# Editing an antibody Fv against a crAss001_48 related protein from Vibrio

Target sequence: MRNEPDYLIRMEQEQEELQEKIQKLEAFAYHNSKFLTLPLVEQLHLSMQLGHMRAYASVLHARIIDKRIKLGGGCSKFDNDE

Starting Fv, numbered sequentially along each chain: VH: EVQLVESGGGLVQPGGSLRLSCAASGFTFSFDGIHWVRQAPGKGLEWVAVIIVWLDITAYADSVKGRFTISADTSKNTAYLQMNSLRAEDTAVYYCAREDIYDPDISGYWGQGTLVTVSS VL: DIQMTQSPSSLSASVGDRVTITCRASQDIGILLAWYQQKPGKAPKLLIYSADKLESGVPSRFSGSGSGTDFTLTISSLQPEDFATYYCQQDYSLRDTFGQGTKVEIK

Folding the sequences together gives this model.
């Protein structure tokens, strides 16, 4: 099986790292009482940050899928690749 | 294995400064909380400061607020306690301790401590 | 700050005795309380977390109970190695304050 291009490997690594950060922030915000002892403004900002991180992860995931489809999109040939 | 090693303690005059280091190994430093806890000779444990490195969240005991600064360098897997305007009552063994902020039930890993003596 | 008050401040006991130490928080902390043992010249050692959960490698003669504001550490049959100072610590807020300690001495 052919190896993935370097750019796709980097995108997948970025997605994995982002998902780990999302999971850690979710655990802190939803399940750690220390979150509720922060100033309310900080609680709001962290919740907003989590929302933006999830949105970014969703778009990055969609882009990764699209790149994979284009790589597999025809027999053994890629229109723009060498 | 999880390890924490403190360094930077020593003898200092009142009004002086010291920087303590807490070098960590065996865990992902950036996602954990690192605490400093001190113990004056013959006294109990006193919580001093915490940093949650990834989120850049810090807190300080009232006795040190404005004089001490906690920080971290993830590239060196090390936390620091910058101690300024030191007083005789800051004399203590200083421990660093790990907290898993994603499982708040556990903070069982402590260093061996470093002695700070503030004396004329 | 959440204030943690231990009782007693010291006690004398014999090997084999049942020892009970209490800790009271100034506000409801749920079950977010830890118990530590410290021997002279050593770093504190975690015994109990989440009020009643035994840390790995800690003998079963140690137990914890309580929730809310009132917590208890019990040693069911005191052993020679258990003569030490014991601390409670709340893990509810970022400012993880300790109790003042309870020294357990040989009678």

All structures and outcomes here are computed predictions, not measurements.

## VH P104V

True or false: the VH P104V mutant is predicted to outperform the starting sequence in binding the target. False, the two tie.

P104, in CDR-H3, only grazes target H31, and valine makes no lasting contact, so little seems to be at stake. The starting design remains the parent sequence.

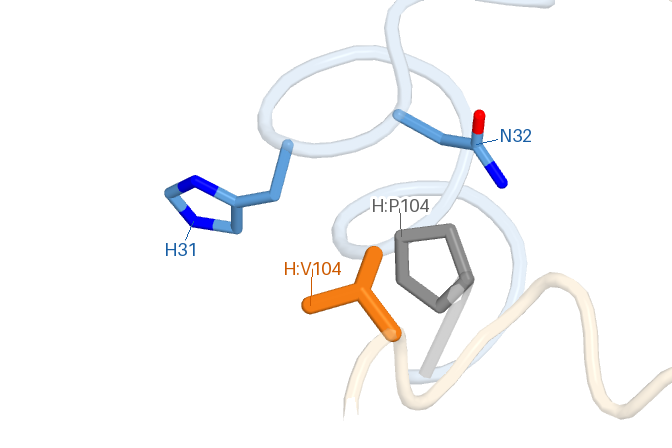
VH P104V near target H31 and N32, with the old side chain gray, the new one orange and target residues blue. Throughout, dashed lines are the polar contacts of just the one model drawn; a bond that most other predictions lack is treated as absent in the text.

## VL S93Q + L94D

Would VL S93Q + L94D change predicted binding? Yes, it becomes far weaker.

In the parent's CDR-L3, S93 rests against target T37, and L94 against target K34 and L38. The mutant has no reliable pose. A charge beside the nonpolar L38 may be costly, but the edits cannot be separated. Both are dropped.

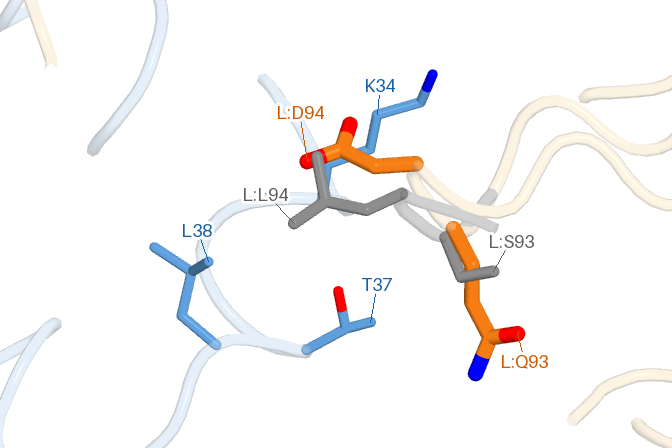
VL S93Q + L94D laid onto the parent's pose, with target K34, T37 and L38.

## VH E99P

Does VH E99P sacrifice predicted binding strength? Yes, a great deal.

E99, in CDR-H3, lies against target K34 and forms a salt bridge with it. Proline removes the charge and constrains the backbone, either of which could explain why the model finds no dependable pose. E99 stays.

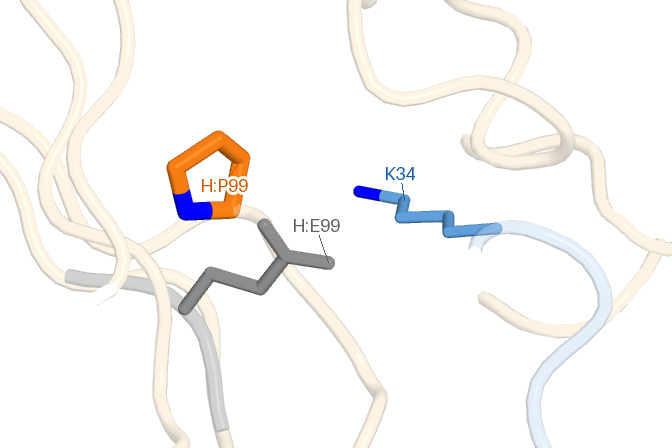
VH E99P laid onto the parent's pose, with target K34.

## VH I52L + Y102R

Relative to the parent sequence, is VH I52L + Y102R a tighter or a looser binder in the model? Looser.

I52, in CDR-H2, contacts target F28, while Y102, in CDR-H3, covers target K24, A27 and F28. The mutant's placement is uncertain. Arginine may be repelled by K24, though the reshaped residue 52 could also matter. Neither edit is kept.

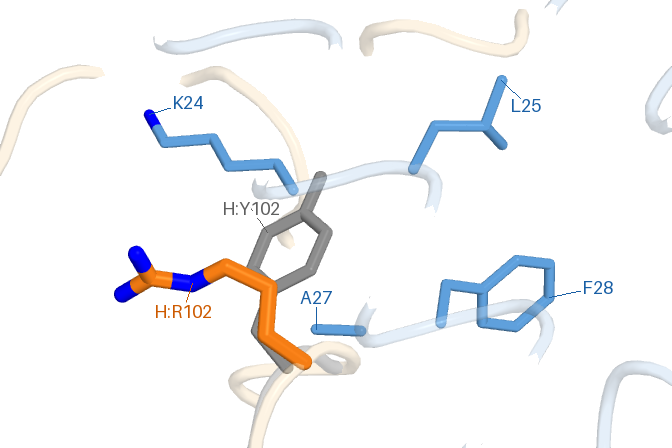
VH Y102R with target K24, L25, A27 and F28.

## VH L55F + VL S93L

Is VH L55F + VL S93L predicted to bind more tightly than the parent sequence? No, far less tightly.

L55, in CDR-H2, nestles against target L25 and F28, and VL S93 meets target T37. Both replacements are bulkier, and no convincing pose emerges. Crowding at either site is plausible. The parent stands.

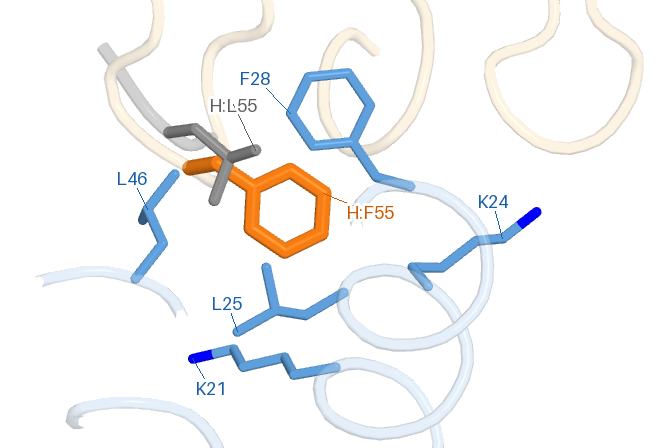
VH L55F with target K21, K24, L25, F28 and L46.

## VH V53A

True or false: VH V53A is expected to outperform the parent sequence. True, it does.

Neither valine nor alanine at this CDR-H2 position keeps a contact with the target, and neighboring I52 slackens against target F28. The contacts do not explain the gain; a smaller side chain may let the loop settle differently. This mutant becomes the parent sequence.

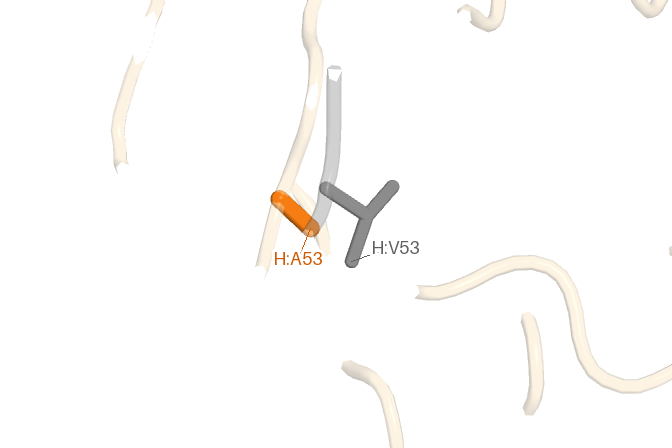
VH V53A, with no target residue close enough to draw.

## VH I57S

Would VH I57S make any difference to modelled binding? Yes, it is much weaker.

I57, in CDR-H2, lies against target F28 and L38. Small, polar serine probably cannot cover these hydrophobic side chains, and the mutant lacks a trustworthy pose. I57 stays.

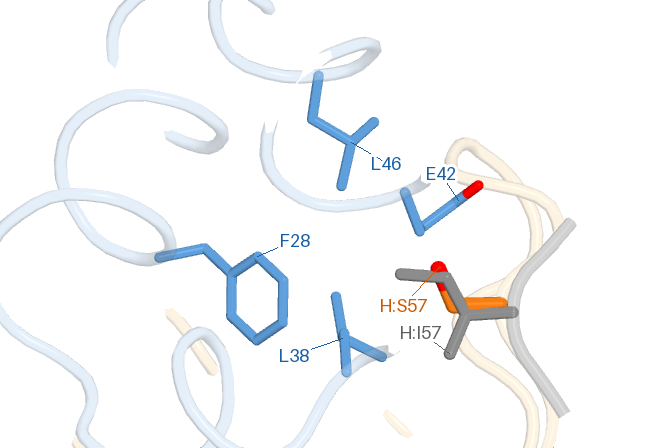
VH I57S with target F28, L38, E42 and L46.

## VH F31V

Does VH F31V give up computed binding strength? Yes, by a wide margin.

F31, in CDR-H1, spans E20, K21 and K24 on a target helix. Although charged at their tips, these residues have nonpolar stems on which a ring can rest. Valine is probably too short to do the same, and the pose becomes unreliable. F31 is retained.

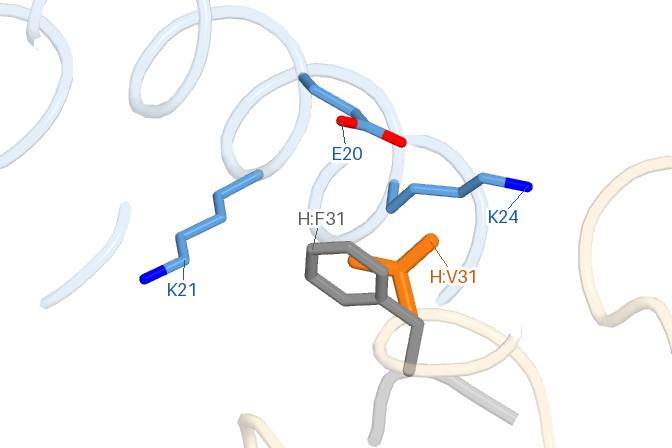
VH F31V with target E20, K21 and K24.

## VL Y92S

Compared with the parent sequence, is VL Y92S predicted to be tighter or looser? Looser.

Y92, in CDR-L3, leans on target S33 and makes backbone hydrogen bonds with S33 and K34. Serine only brushes target S33, K34 and T37, and the backbone hydrogen bond from VL L94 to T37 also disappears. The ring may hold the loop where its backbone can bond. Y92 stays.

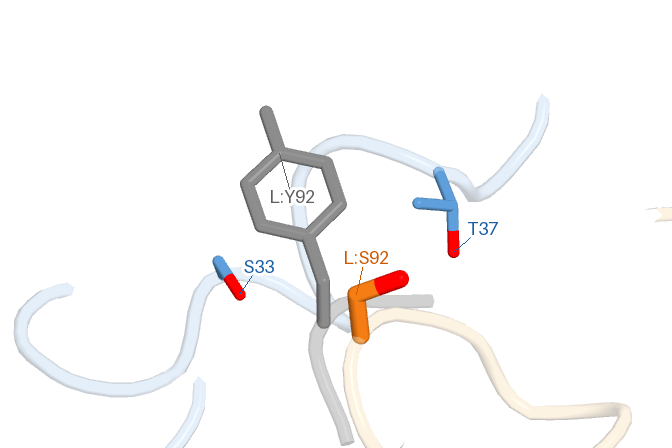
VL Y92S with target S33 and T37.

## VH I52L + Y102R, with V53A present

Does VH I52L + Y102R bind more tightly in the model than the current parent sequence? No, far less tightly.

Again there is no credible pose. I52 now only skims target F28, whereas Y102 still covers target K24, A27 and F28. That casts suspicion on the arginine without isolating it. The pair is discarded.

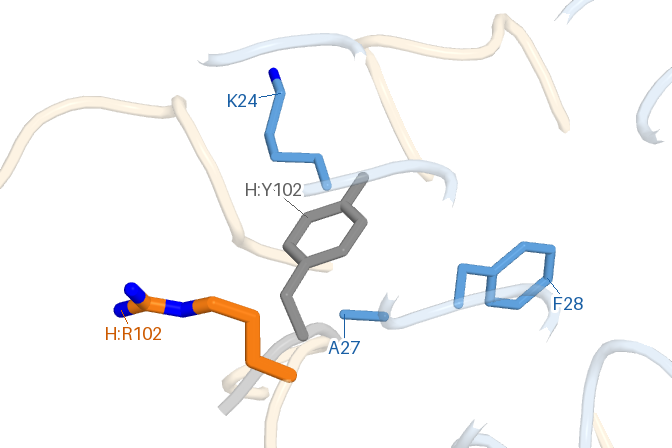
VH Y102R with target K24, A27 and F28.

## VH I57L + Y102W

True or false: VH I57L + Y102W should beat the parent sequence in predicted binding. False, it falls far short.

L57 keeps target F28 but exchanges L38 for E42. W102 keeps target K24 and loses A27 and F28. Elsewhere, VH W54 reaches target M53 and VL S93 gains a backbone hydrogen bond to target K34, while VL L94 loses its bond to target T37. Similar chemistry apparently cannot replace a matching shape at one or both sites. Neither edit is kept.

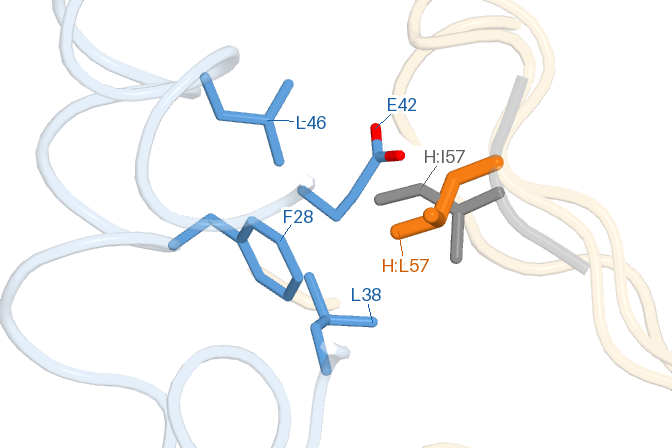
VH I57L with target F28, L38, E42 and L46.

## VH H35E + Y102D

Would VH H35E + Y102D alter the expected binding? Yes, it weakens sharply.

H35, in CDR-H1, grazes target K34, and glutamate makes no stable contact. D102 forms a salt bridge with target K24 but abandons A27 and F28. VH E99 and P104 gain packing against target K34 and N32, respectively. These gains seem unable to offset the lost ring, the added charge at 35, or both. The parent stands.

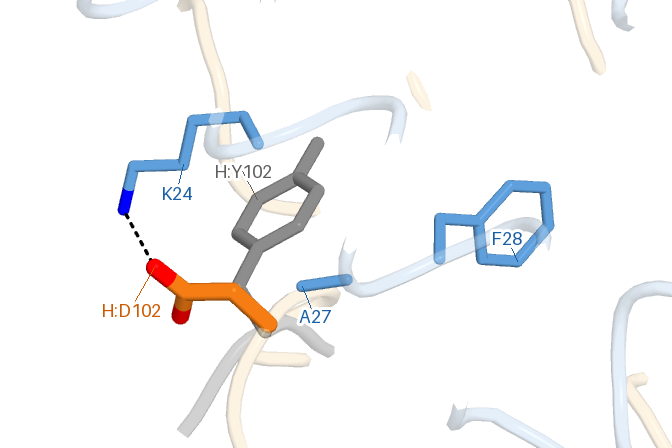
VH Y102D with target K24, A27 and F28.

## VH W54E + VL Y92Q

Does VH W54E + VL Y92Q cost predicted binding strength? Yes, heavily.

W54, in CDR-H2, covers target K21 and L25, while VL Y92 engages target S33 and K34. With both rings replaced by flexible polar side chains, no pose is well supported. Lost packing at either site could be responsible. Both aromatics stay.

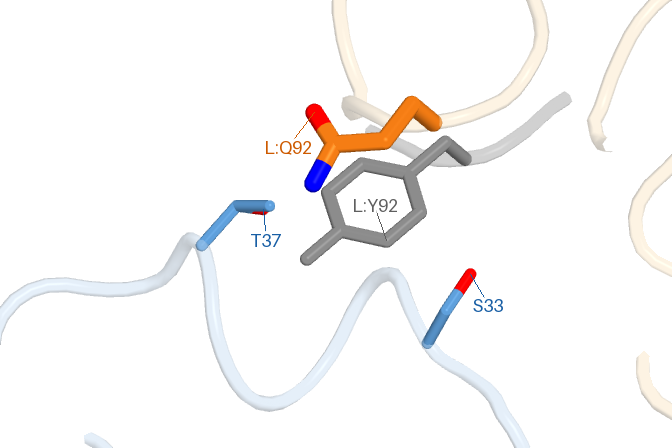
VL Y92Q with target S33 and T37.

## VH Y102H + VL L32Y

Next to the parent sequence, is VH Y102H + VL L32Y modelled as tighter or looser? Much looser.

H102 holds target K24 and A27 but not F28. In CDR-L1, Y32 presses on target S33, which leucine only brushed, while VL L94 loses its hydrogen bond to target T37. Tryptophan and aspartate at 102 also lost F28, suggesting that this contact matters, though each came with another edit. The pair is dropped.

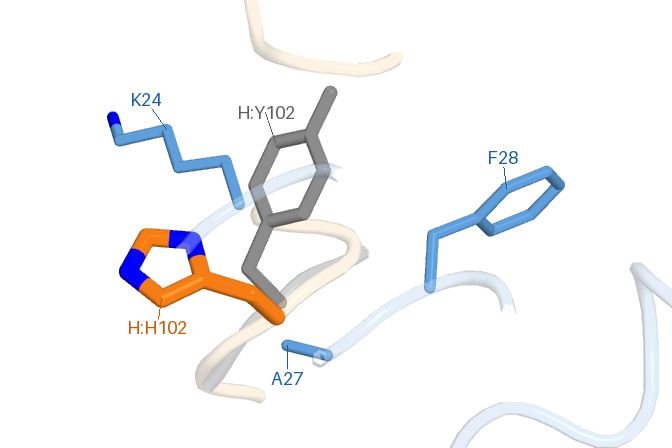
VH Y102H with target K24, A27 and F28.

## VH I101L + VL L94I

Is VH I101L + VL L94I expected to bind more tightly than the parent sequence? Yes, more tightly.

In CDR-H3, L101 preserves isoleucine's packing against target F28 and its backbone hydrogen bond to target N32. VL I94 keeps the backbone bond to target T37 but no longer rests on K34. No new contact at these positions explains the gain, which may reflect a subtler fit. This mutant becomes the parent sequence.

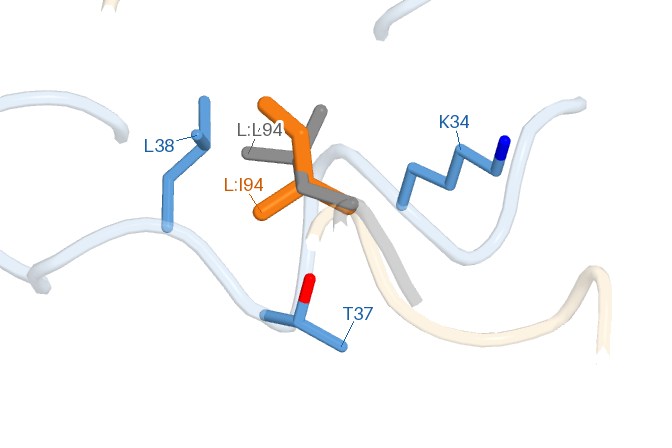
VL L94I with target K34, T37 and L38.

## VL I94L

True or false: reverting with VL I94L would outperform the parent sequence in predicted binding. False, they tie.

Both residues hydrogen-bond to target T37 through the backbone, which either can supply. The tie suggests that VH I101L provided most of the preceding gain. The parent keeps I94.

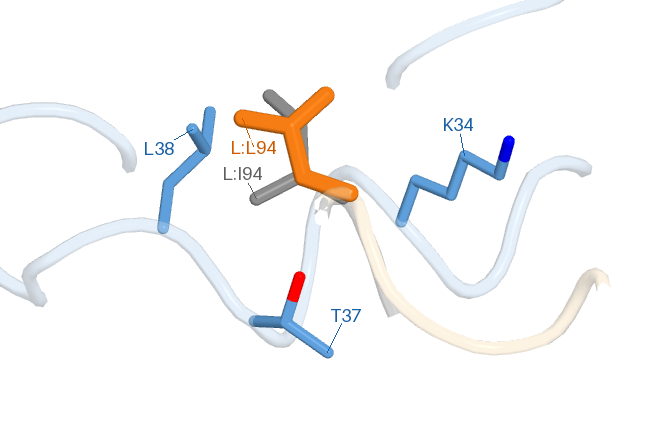
VL I94L with target K34, T37 and L38.

## What this target wants from a binder

The best design carries VH V53A + I101L and VL L94I. It is predicted to bind far better than the start, with moderate confidence in its modelled interface.

Final sequence: VH: EVQLVESGGGLVQPGGSLRLSCAASGFTFSFDGIHWVRQAPGKGLEWVAVIIAWLDITAYADSVKGRFTISADTSKNTAYLQMNSLRAEDTAVYYCAREDLYDPDISGYWGQGTLVTVSS VL: DIQMTQSPSSLSASVGDRVTITCRASQDIGILLAWYQQKPGKAPKLLIYSADKLESGVPSRFSGSGSGTDFTLTISSLQPEDFATYYCQQDYSIRDTFGQGTKVEIK

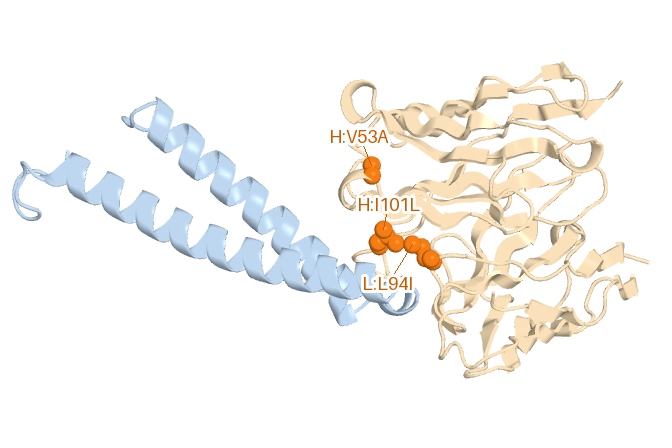
The final complex, with the target pale blue, the binder pale orange and side chains that differ from the start as orange spheres.

The predictions favor aromatic and aliphatic cover for the target helix from E20 to F28. VH F31 and W54 lie along the lysine stems, L55 meets target L25, and L55, L101 and Y102 gather around target F28. Beside them, VH I57 covers target L38, and a small alanine is preferred to valine at VH 53.

Target K34 is served by acidic partners: VH E99, VL D91 and VL D96. Around it, backbone hydrogen bonds link VH L101 to target N32, VL Y92 to target S33 and K34, and VL 94 to target T37. Tyrosine is favored over serine at VL 92, while leucine and isoleucine do equally well at VL 94.

The predictions argue against shrinking VH F31, VH I57 or VL Y92, and against proline at VH 99. Less certainly, because those edits came in pairs, they discourage replacing VH Y102, adding bulk at VH 55 or VL 93, and putting charges in place of hydrophobic contacts.